Biochemist: An arginine on one strand of the target sits among the binder's aspartates and aromatic rings. What are these molecules?

Structural biologist: The target is a twin-arginine translocation signal domain-containing protein from Halobellus, possibly just one domain, and the binder is a nanobody. Every structure and outcome here is a computational prediction, not an assay result.

Biochemist: The target sequence is MSRNHTPTRSELTRRRLLGAAAAGVSVGVAGCGAALDDAETTATVELSGIPNGLQRYRCTLSQDGEEPITAVDPVLVDGNEFQVVNGGVDSASVVVRAADLSGSVGAAEEPQVVFTVTFGGAVAPADVDLSVGVADDDGGASIPRDRWSVDVSEG

The starting nanobody, our first baseline, is QVQLVESGGRLVQTGGSLRLSCAASGDTFGIFFMGWFRQAPGKEREFVAAIDLDFGWLYYADSVAGRFTISRDNAKNTVALQMNSLKPEDTAIYYCAALARTPSGKREKYWGQGTQVTVSS

In silico complex, binder last:
């Protein structure tokens, strides 16, 4: 086994991505010790609290760059009641909306993760923007923008 | 104080179509969402489709997107579910649901009694 055959770092996991060109490799488990996978970046969208619950939201998460999104994952509202309405996977931005139709989201004073967006490469926190359109609590009152935050970290 | 009545469930063949209807009555003033859930034997009740009555947004479960269409009758608090390209996996009791705001800033969820849809192979 040669050194150039085992590109110790940048290759394996992406190599899997590059392997997509060669063999349809997926970003995966496969014992690759997922430590070095092109430094994927996860933007975690949070609410500081939902003392009156969360009824619905529509958000845009965007970046200044062109790193493709590889995943968009609902957390607070059930996945079936969550929709990507523009952009998303393979795009640089996403518009999402969700509604708690199942009644699964209760009131909470502690911080809540609302949804996450994963980019396929490095994205600096300062380059990520969250725009909150509609955001209502269970009583129909607007949830203030200052309760929303985005934490950007390498995953 | 909201009553929901579903209609239209019946037996249909695979590939067929069916239209369900749900009419809301009573204190409908505060209703802001209406939609459909379903429950197959041995499974948990699952979301199918809904319409946001304030913004007109439509929501569909992945399993029905492209095959089912939810719509609202402008004249009444009535929603319909047009189901096309039906599959045996769509066999379930379909429940109408509505969410309404209360004066106290809470929400109430209302369920219909359900209508049976059976898709035969």
């Amino acid at each position: 086994m040669s050194r150039n055959h085992t590109p110790t770092r940048s290759e394996l996991t992406r190599r899997r991505l590059l392997g997509a060109a060669a063999a349809g490799v997926s970003v995966g488990v496969a014992g690759c010790g997922a430590a070095l996978d092109d430094a994927e970046t996860t933007a975690t969208v949070e609410l500081s609290g939902i003392p009156n619950g969360l009824q619905r939201y529509r958000c845009t998460l965007s970046q200044d760059g062109e790193e493709p999104i590889t995943a968009v994952d609902p957390v607070l509202v059930d996945g079936n009641e969550f929709q990507v309405v523009n952009g998303g996977v393979d795009s640089a931005s996403v518009v999402v909306r969700a509604a708690d139709l199942s009644g699964s989201v209760g009131a909470a004073e502690e911080p809540q993760v609302v949804f996450t967006v994963t980019f396929g490469g490095a994205v600096a926190p300062a380059d990520v923007d969250l725009s909150v359109g509609v955001a209502d609590d269970d009583g129909g009152a607007s949830i203030p923008r200052d309760r929303w935050s985005v934490d950007v970290s390498e995953g | 104080q909201v009553q929901l009545v579903e209609s239209g469930g019946r037996l249909v063949q695979t590939g067929g179509s069916l239209r369900l209807s749900c009419a809301a009555s009573g204190d409908t003033f505060g209703i802001f969402f209406m939609g459909w859930f379903r429950q197959a034997p041995g499974k948990e009740r699952e979301f199918v489709a809904a319409i946001d009555l304030d913004f007109g947004w439509l929501y569909y479960a992945d399993s029905v997107a492209g095959r089912f269409t939810i719509s609202r009758d402008n004249a009444k608090n009535t929603v319909a579910l047009q189901m096309n390209s039906l599959k045996p996996e769509d066999t379930a009791i379909y429940y109408c649901a509505a969410l309404a705001r209360t004066p106290s800033g809470k929400r109430e969820k209302y369920w219909g009694q359900g209508t049976q849809v059976t898709v035969s192979s």

Structural biologist: Numbering runs sequentially along each chain, with no antibody scheme. That arginine is the target's R56, salt-bridged to D52 and D54 in the binder's CDR2. Nearby, framework and loop side chains gather around the target's L101, while CDR3 reaches its D100 and D138.

Biochemist: Gain, loss or no change from D52→F, D54→R, G105→D and R107→M?

Structural biologist: A large predicted loss. No reliable pose emerges, so only the old contacts can guide us. Both salt bridges to target R56 are removed, and a positive charge arrives beside it. In CDR3, methionine cannot reproduce R107's pairing with target D100 and D138.

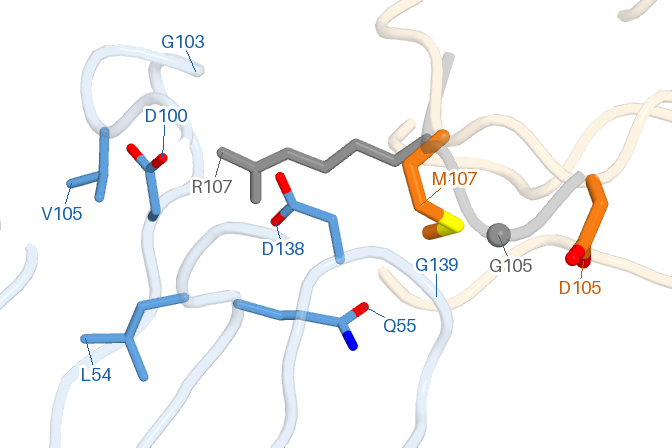
R107→M and G105→D, laid onto the earlier pose near target D100, D138 and G139, with old side chains gray, new ones orange and target residues blue. In every panel, a dashed line is a polar contact in that particular model; the text counts only contacts that most of the models share.

Biochemist: Any binding penalty from D52→R, Y59→L, L99→Y and R101→H?

Structural biologist: Yes, a heavy predicted penalty, again without a trustworthy pose. Arginine at 52 would repel target R56, and leucine gives up the CDR2 ring lying against target Q83 and R97 through A99. Either could hurt, as could the CDR3 replacements.

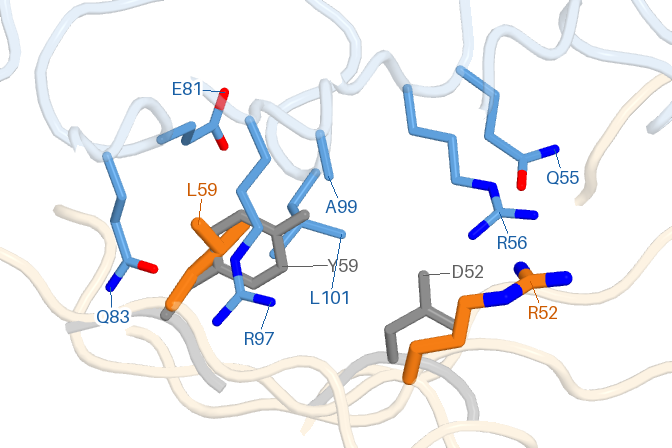
Y59→L and D52→R, with target R56, Q83, R97 and A99.

Biochemist: Is binding lost with F32→P and K106→T?

Structural biologist: No, it's predicted to improve, and this becomes the baseline. Proline in CDR1 rests against target Q55 as phenylalanine did, and threonine in CDR3, like lysine, only grazes target D138. Proline may stiffen its loop, but the contacts offer no clear explanation.

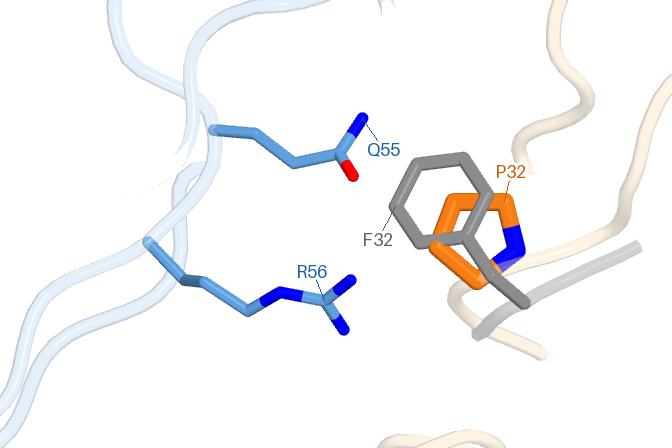
F32→P, with target Q55 and R56.

Biochemist: How does a variant with F55→D, W57→E, R107→E and K109→Q bind compared with the baseline?

Structural biologist: Far more weakly, by prediction, and its placement is uncertain. The CDR2 rings that covered target V134, R56 and R58 are gone. Glutamate at 107 would also face the target's acidic D100 and D138, plausibly turning attraction into repulsion.

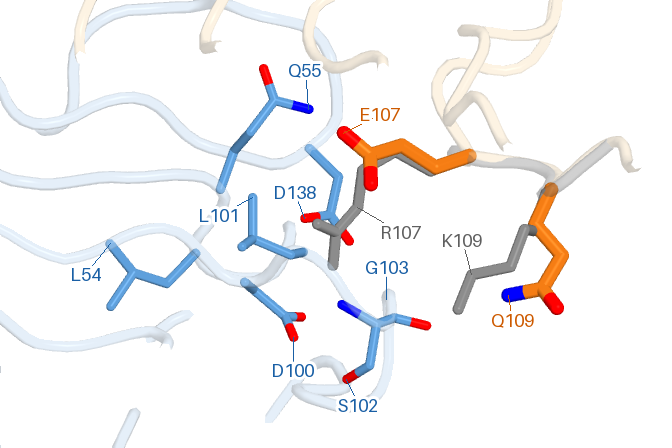
R107→E and K109→Q, laid onto the earlier pose near target D100, S102 and D138.

Biochemist: Were the binder to carry F33→I, A50→L, Y59→E and G105→N, how would it fare?

Structural biologist: Likely far worse than the baseline in modelled binding. Glutamate gains a salt bridge to target R97 but loses tyrosine's contact with E81, A99 and L101. Isoleucine no longer reaches target R56, and asparagine loses glycine's backbone hydrogen bond to target G139. Leucine at 50 touches more of the target, but the additions evidently don't compensate.

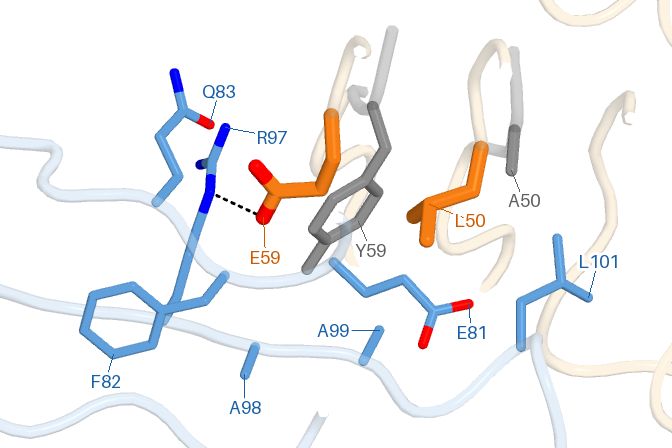
Y59→E and A50→L, with target E81, R97, A99 and L101.

Biochemist: Up, down or flat: binding after F33→W and F55→Q?

Structural biologist: Down, in the prediction. Tryptophan keeps target A99 and L101 but loses Q55 and R56, while glutamine retains the old ring's neighbours, target R56 and V134. CDR3 also sheds hydrogen bonds, so the bulkier ring may be displacing that loop. Glutamine could also be a poorer cover for valine.

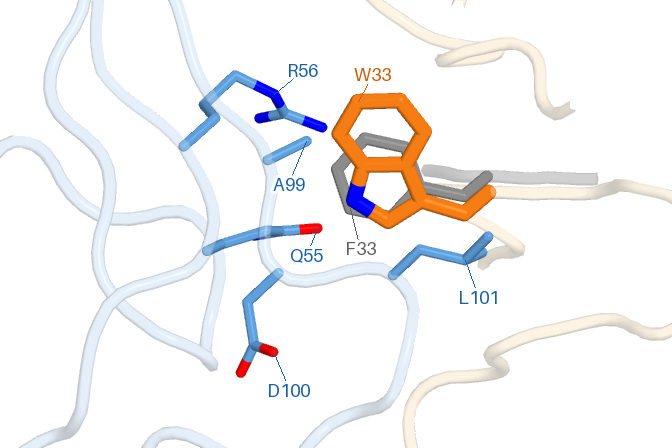
F33→W, with target Q55, R56, A99 and L101.

Biochemist: Gain, loss or no change from P32→N, F55→L, R107→G and K109→I?

Structural biologist: A large computed loss. Asparagine gains a hydrogen bond to target Q55, and leucine still meets target R56 and V134. But glycine abandons R107's salt bridges to target D100 and D138, and isoleucine loses K109's bond to the target's S102 backbone. CDR3 seems left with little grip.

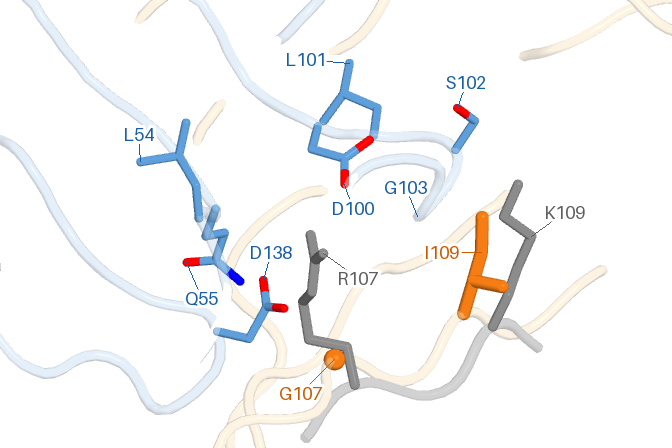
R107→G and K109→I, with target D100, L101, S102 and D138.

Biochemist: Any binding penalty from F55→Y, W57→E, L58→E and L99→M?

Structural biologist: Yes, a predicted penalty. Tyrosine keeps phenylalanine's contacts, position 58 still bonds through its backbone, and methionine meets target L101. Glutamate at 57 forms salt bridges with target R58 and R97 but surrenders tryptophan's contact with R56, Y57 and V134. Exposed charge pairs may be worth less than that broad ring.

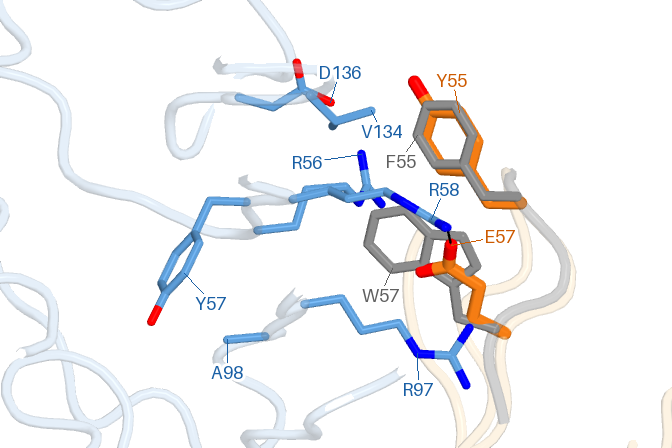
W57→E and F55→Y, with target R56, R58, R97 and V134.

Biochemist: Is binding lost with F33→I and T106→R?

Structural biologist: Yes, predicted binding declines. Isoleucine holds target A99 and L101 but not Q55 or R56, and the binder's R101 loses its hydrogen bond to Q55. Arginine at 106 finds no lasting partner where threonine brushed target D138. Neither replacement can be singled out.

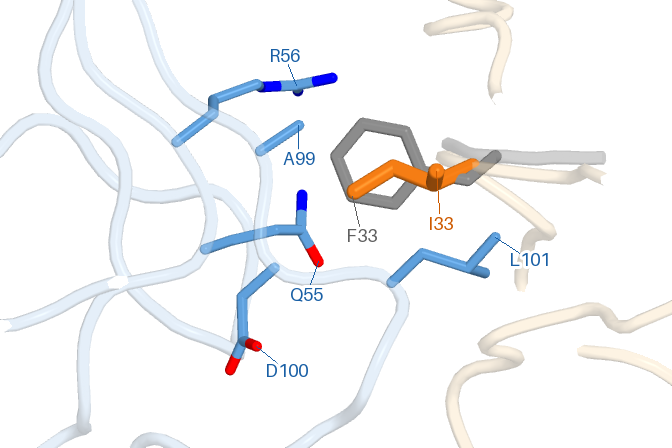
F33→I, with target Q55, R56, A99 and L101.

Biochemist: Describe binding with F33→Y, D52→E, R107→L and K109→R against the baseline.

Structural biologist: It's computed to be much weaker. Tyrosine loses target L101, and glutamate keeps the salt bridge to target R56 without aspartate's close packing. Arginine at 109 takes over pairing with target D100, but leucine at 107 has only its backbone to bond with D138. Preserving charge pairs apparently doesn't ensure a good fit.

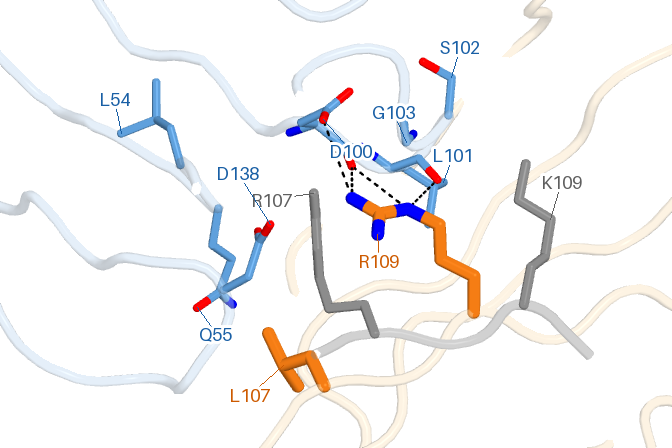
R107→L and K109→R, with target Q55, D100, L101 and D138.

Biochemist: Were the binder to carry F33→L and F55→Y, how would it fare?

Structural biologist: Likely better, the prediction says, and this becomes the baseline. Leucine gives up target Q55 and R56 but lies along A99, D100 and L101, and framework F37 regains contact with L101. Tyrosine still covers target R56 and V134. Leucine's shape may suit that loop, though the credit belongs to the pair.

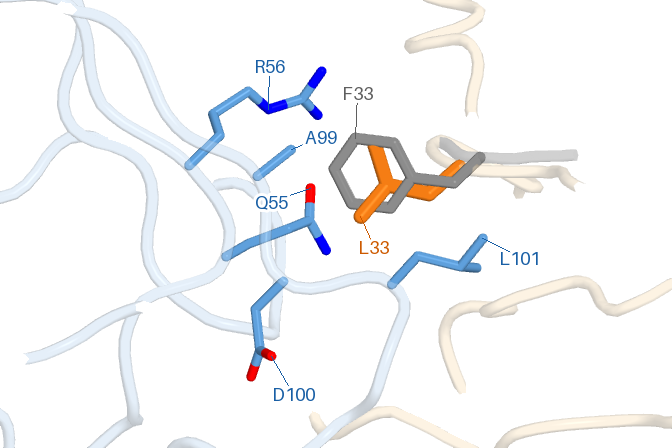
F33→L, with target A99, D100 and L101.

Biochemist: Up, down or flat: binding after L33→I and D54→A?

Structural biologist: Sharply down, as modelled. Alanine removes a salt bridge to target R56 and scarcely reaches it. Isoleucine, branching closer to the backbone than leucine, keeps target L101 but loses A99 and D100. Both changes plausibly contribute.

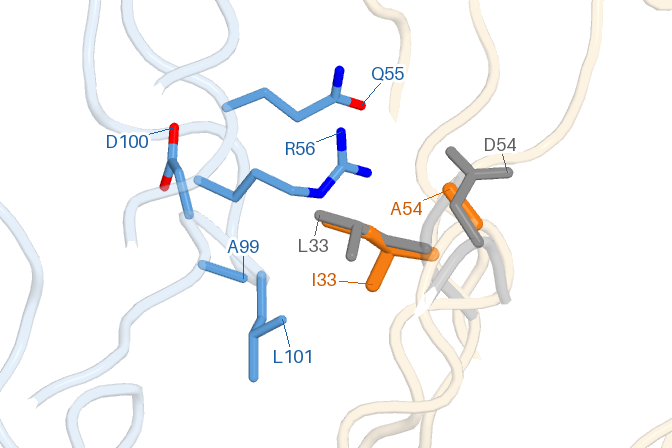
L33→I and D54→A, with target R56, A99, D100 and L101.

Biochemist: Gain, loss or no change from L99→R, S104→D, R107→S and K109→L?

Structural biologist: A predicted gain, making this the baseline. Where leucine made only glancing contact, arginine at 99 pairs with target D138, bonds to the D100 backbone and lies against L101. Serine gives up R107's salt bridges but hydrogen-bonds to target Q55 and the D138 backbone. Leucine at 109 trades hydrogen bonds for packing against target L101 and S102, and position 104 still has no stable contact. The relocated arginine may be what makes R107 dispensable here.

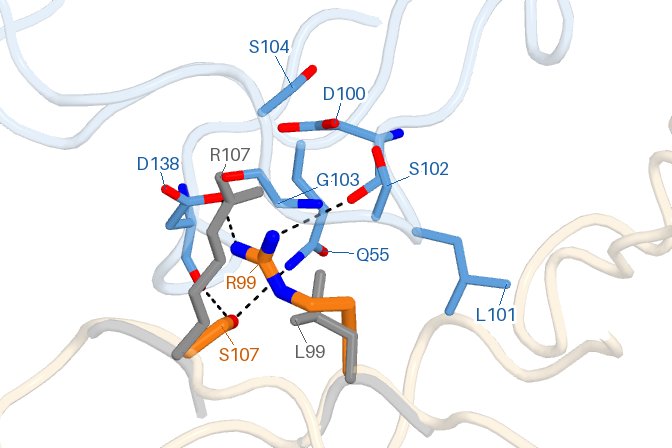
R107→S and L99→R, with target Q55, D100, L101 and D138.

Biochemist: Any binding penalty from L58→N and R101→Y?

Structural biologist: None predicted, and no bonus either, so the baseline stays. Position 58 bonds to target Q83 through its backbone, which asparagine can do too. Tyrosine keeps the hydrogen bond to target Q55, removes a positive charge near R56 and rests on G139 and G140. The binder's S107 loses its bond to Q55, perhaps offsetting that.

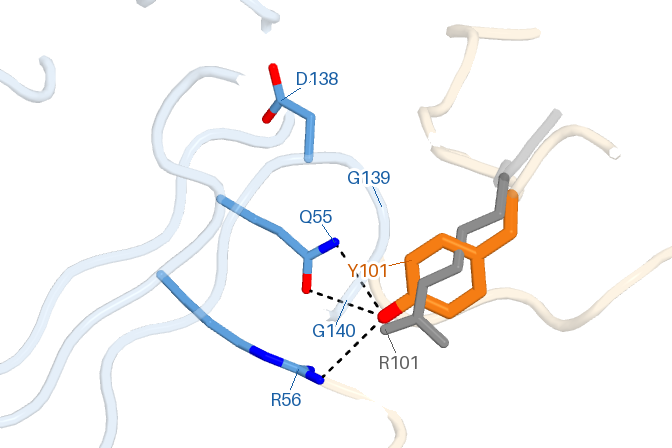
R101→Y, with target Q55, R56, G139 and G140.

Biochemist: Is binding lost with M34→T and R101→M?

Structural biologist: No, predicted binding is about preserved, and the baseline stands. Position 34 in CDR1 only skims target L101 either way. Methionine at 101 drops both the bond to target Q55 and the like charge near R56, and settles against G139. The binder's R99 loses its salt bridge to target D138 without evident cost, so that pairing may not be essential.

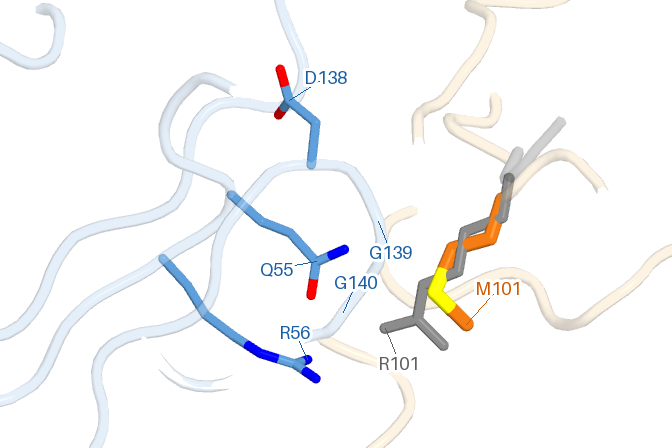
R101→M, with target Q55, R56 and G139.

Biochemist: Which design comes out best overall?

Structural biologist: The one carrying F32→P, F33→L, F55→Y, L99→R, S104→D, K106→T, R107→S and K109→L. It's predicted to bind far better than the start, with a confidently modelled interface.

Its sequence is QVQLVESGGRLVQTGGSLRLSCAASGDTFGIPLMGWFRQAPGKEREFVAAIDLDYGWLYYADSVAGRFTISRDNAKNTVALQMNSLKPEDTAIYYCAARARTPDGTSELYWGQGTQVTVSS

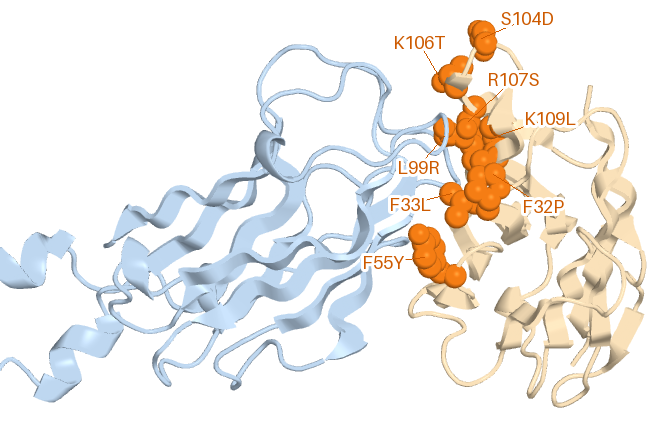
The whole final complex, with the target pale blue, the binder pale orange and side chains that differ from the start as orange spheres.

Biochemist: So what does this target want from a binder?

Structural biologist: The predictions favor aspartates at binder positions 52 and 54 around target R56, with aromatics at 55, 57 and 59 covering V134, R58 and R97. Around target L101, they favor leucines at 33 and 109 alongside framework F37. In CDR3, arginine at 99 with a small polar residue at 107 suits the target's D100 and D138 region. Proline at 32 travels with a gain, while 34, 58 and 101 look tolerant.

They disfavor losing either aspartate, swapping the CDR2 rings for acids even when salt bridges form, putting isoleucine or larger rings at 33, and removing R107 without rebuilding the surrounding contacts. Since every trial combines replacements, these preferences are inferences, best supported as combinations.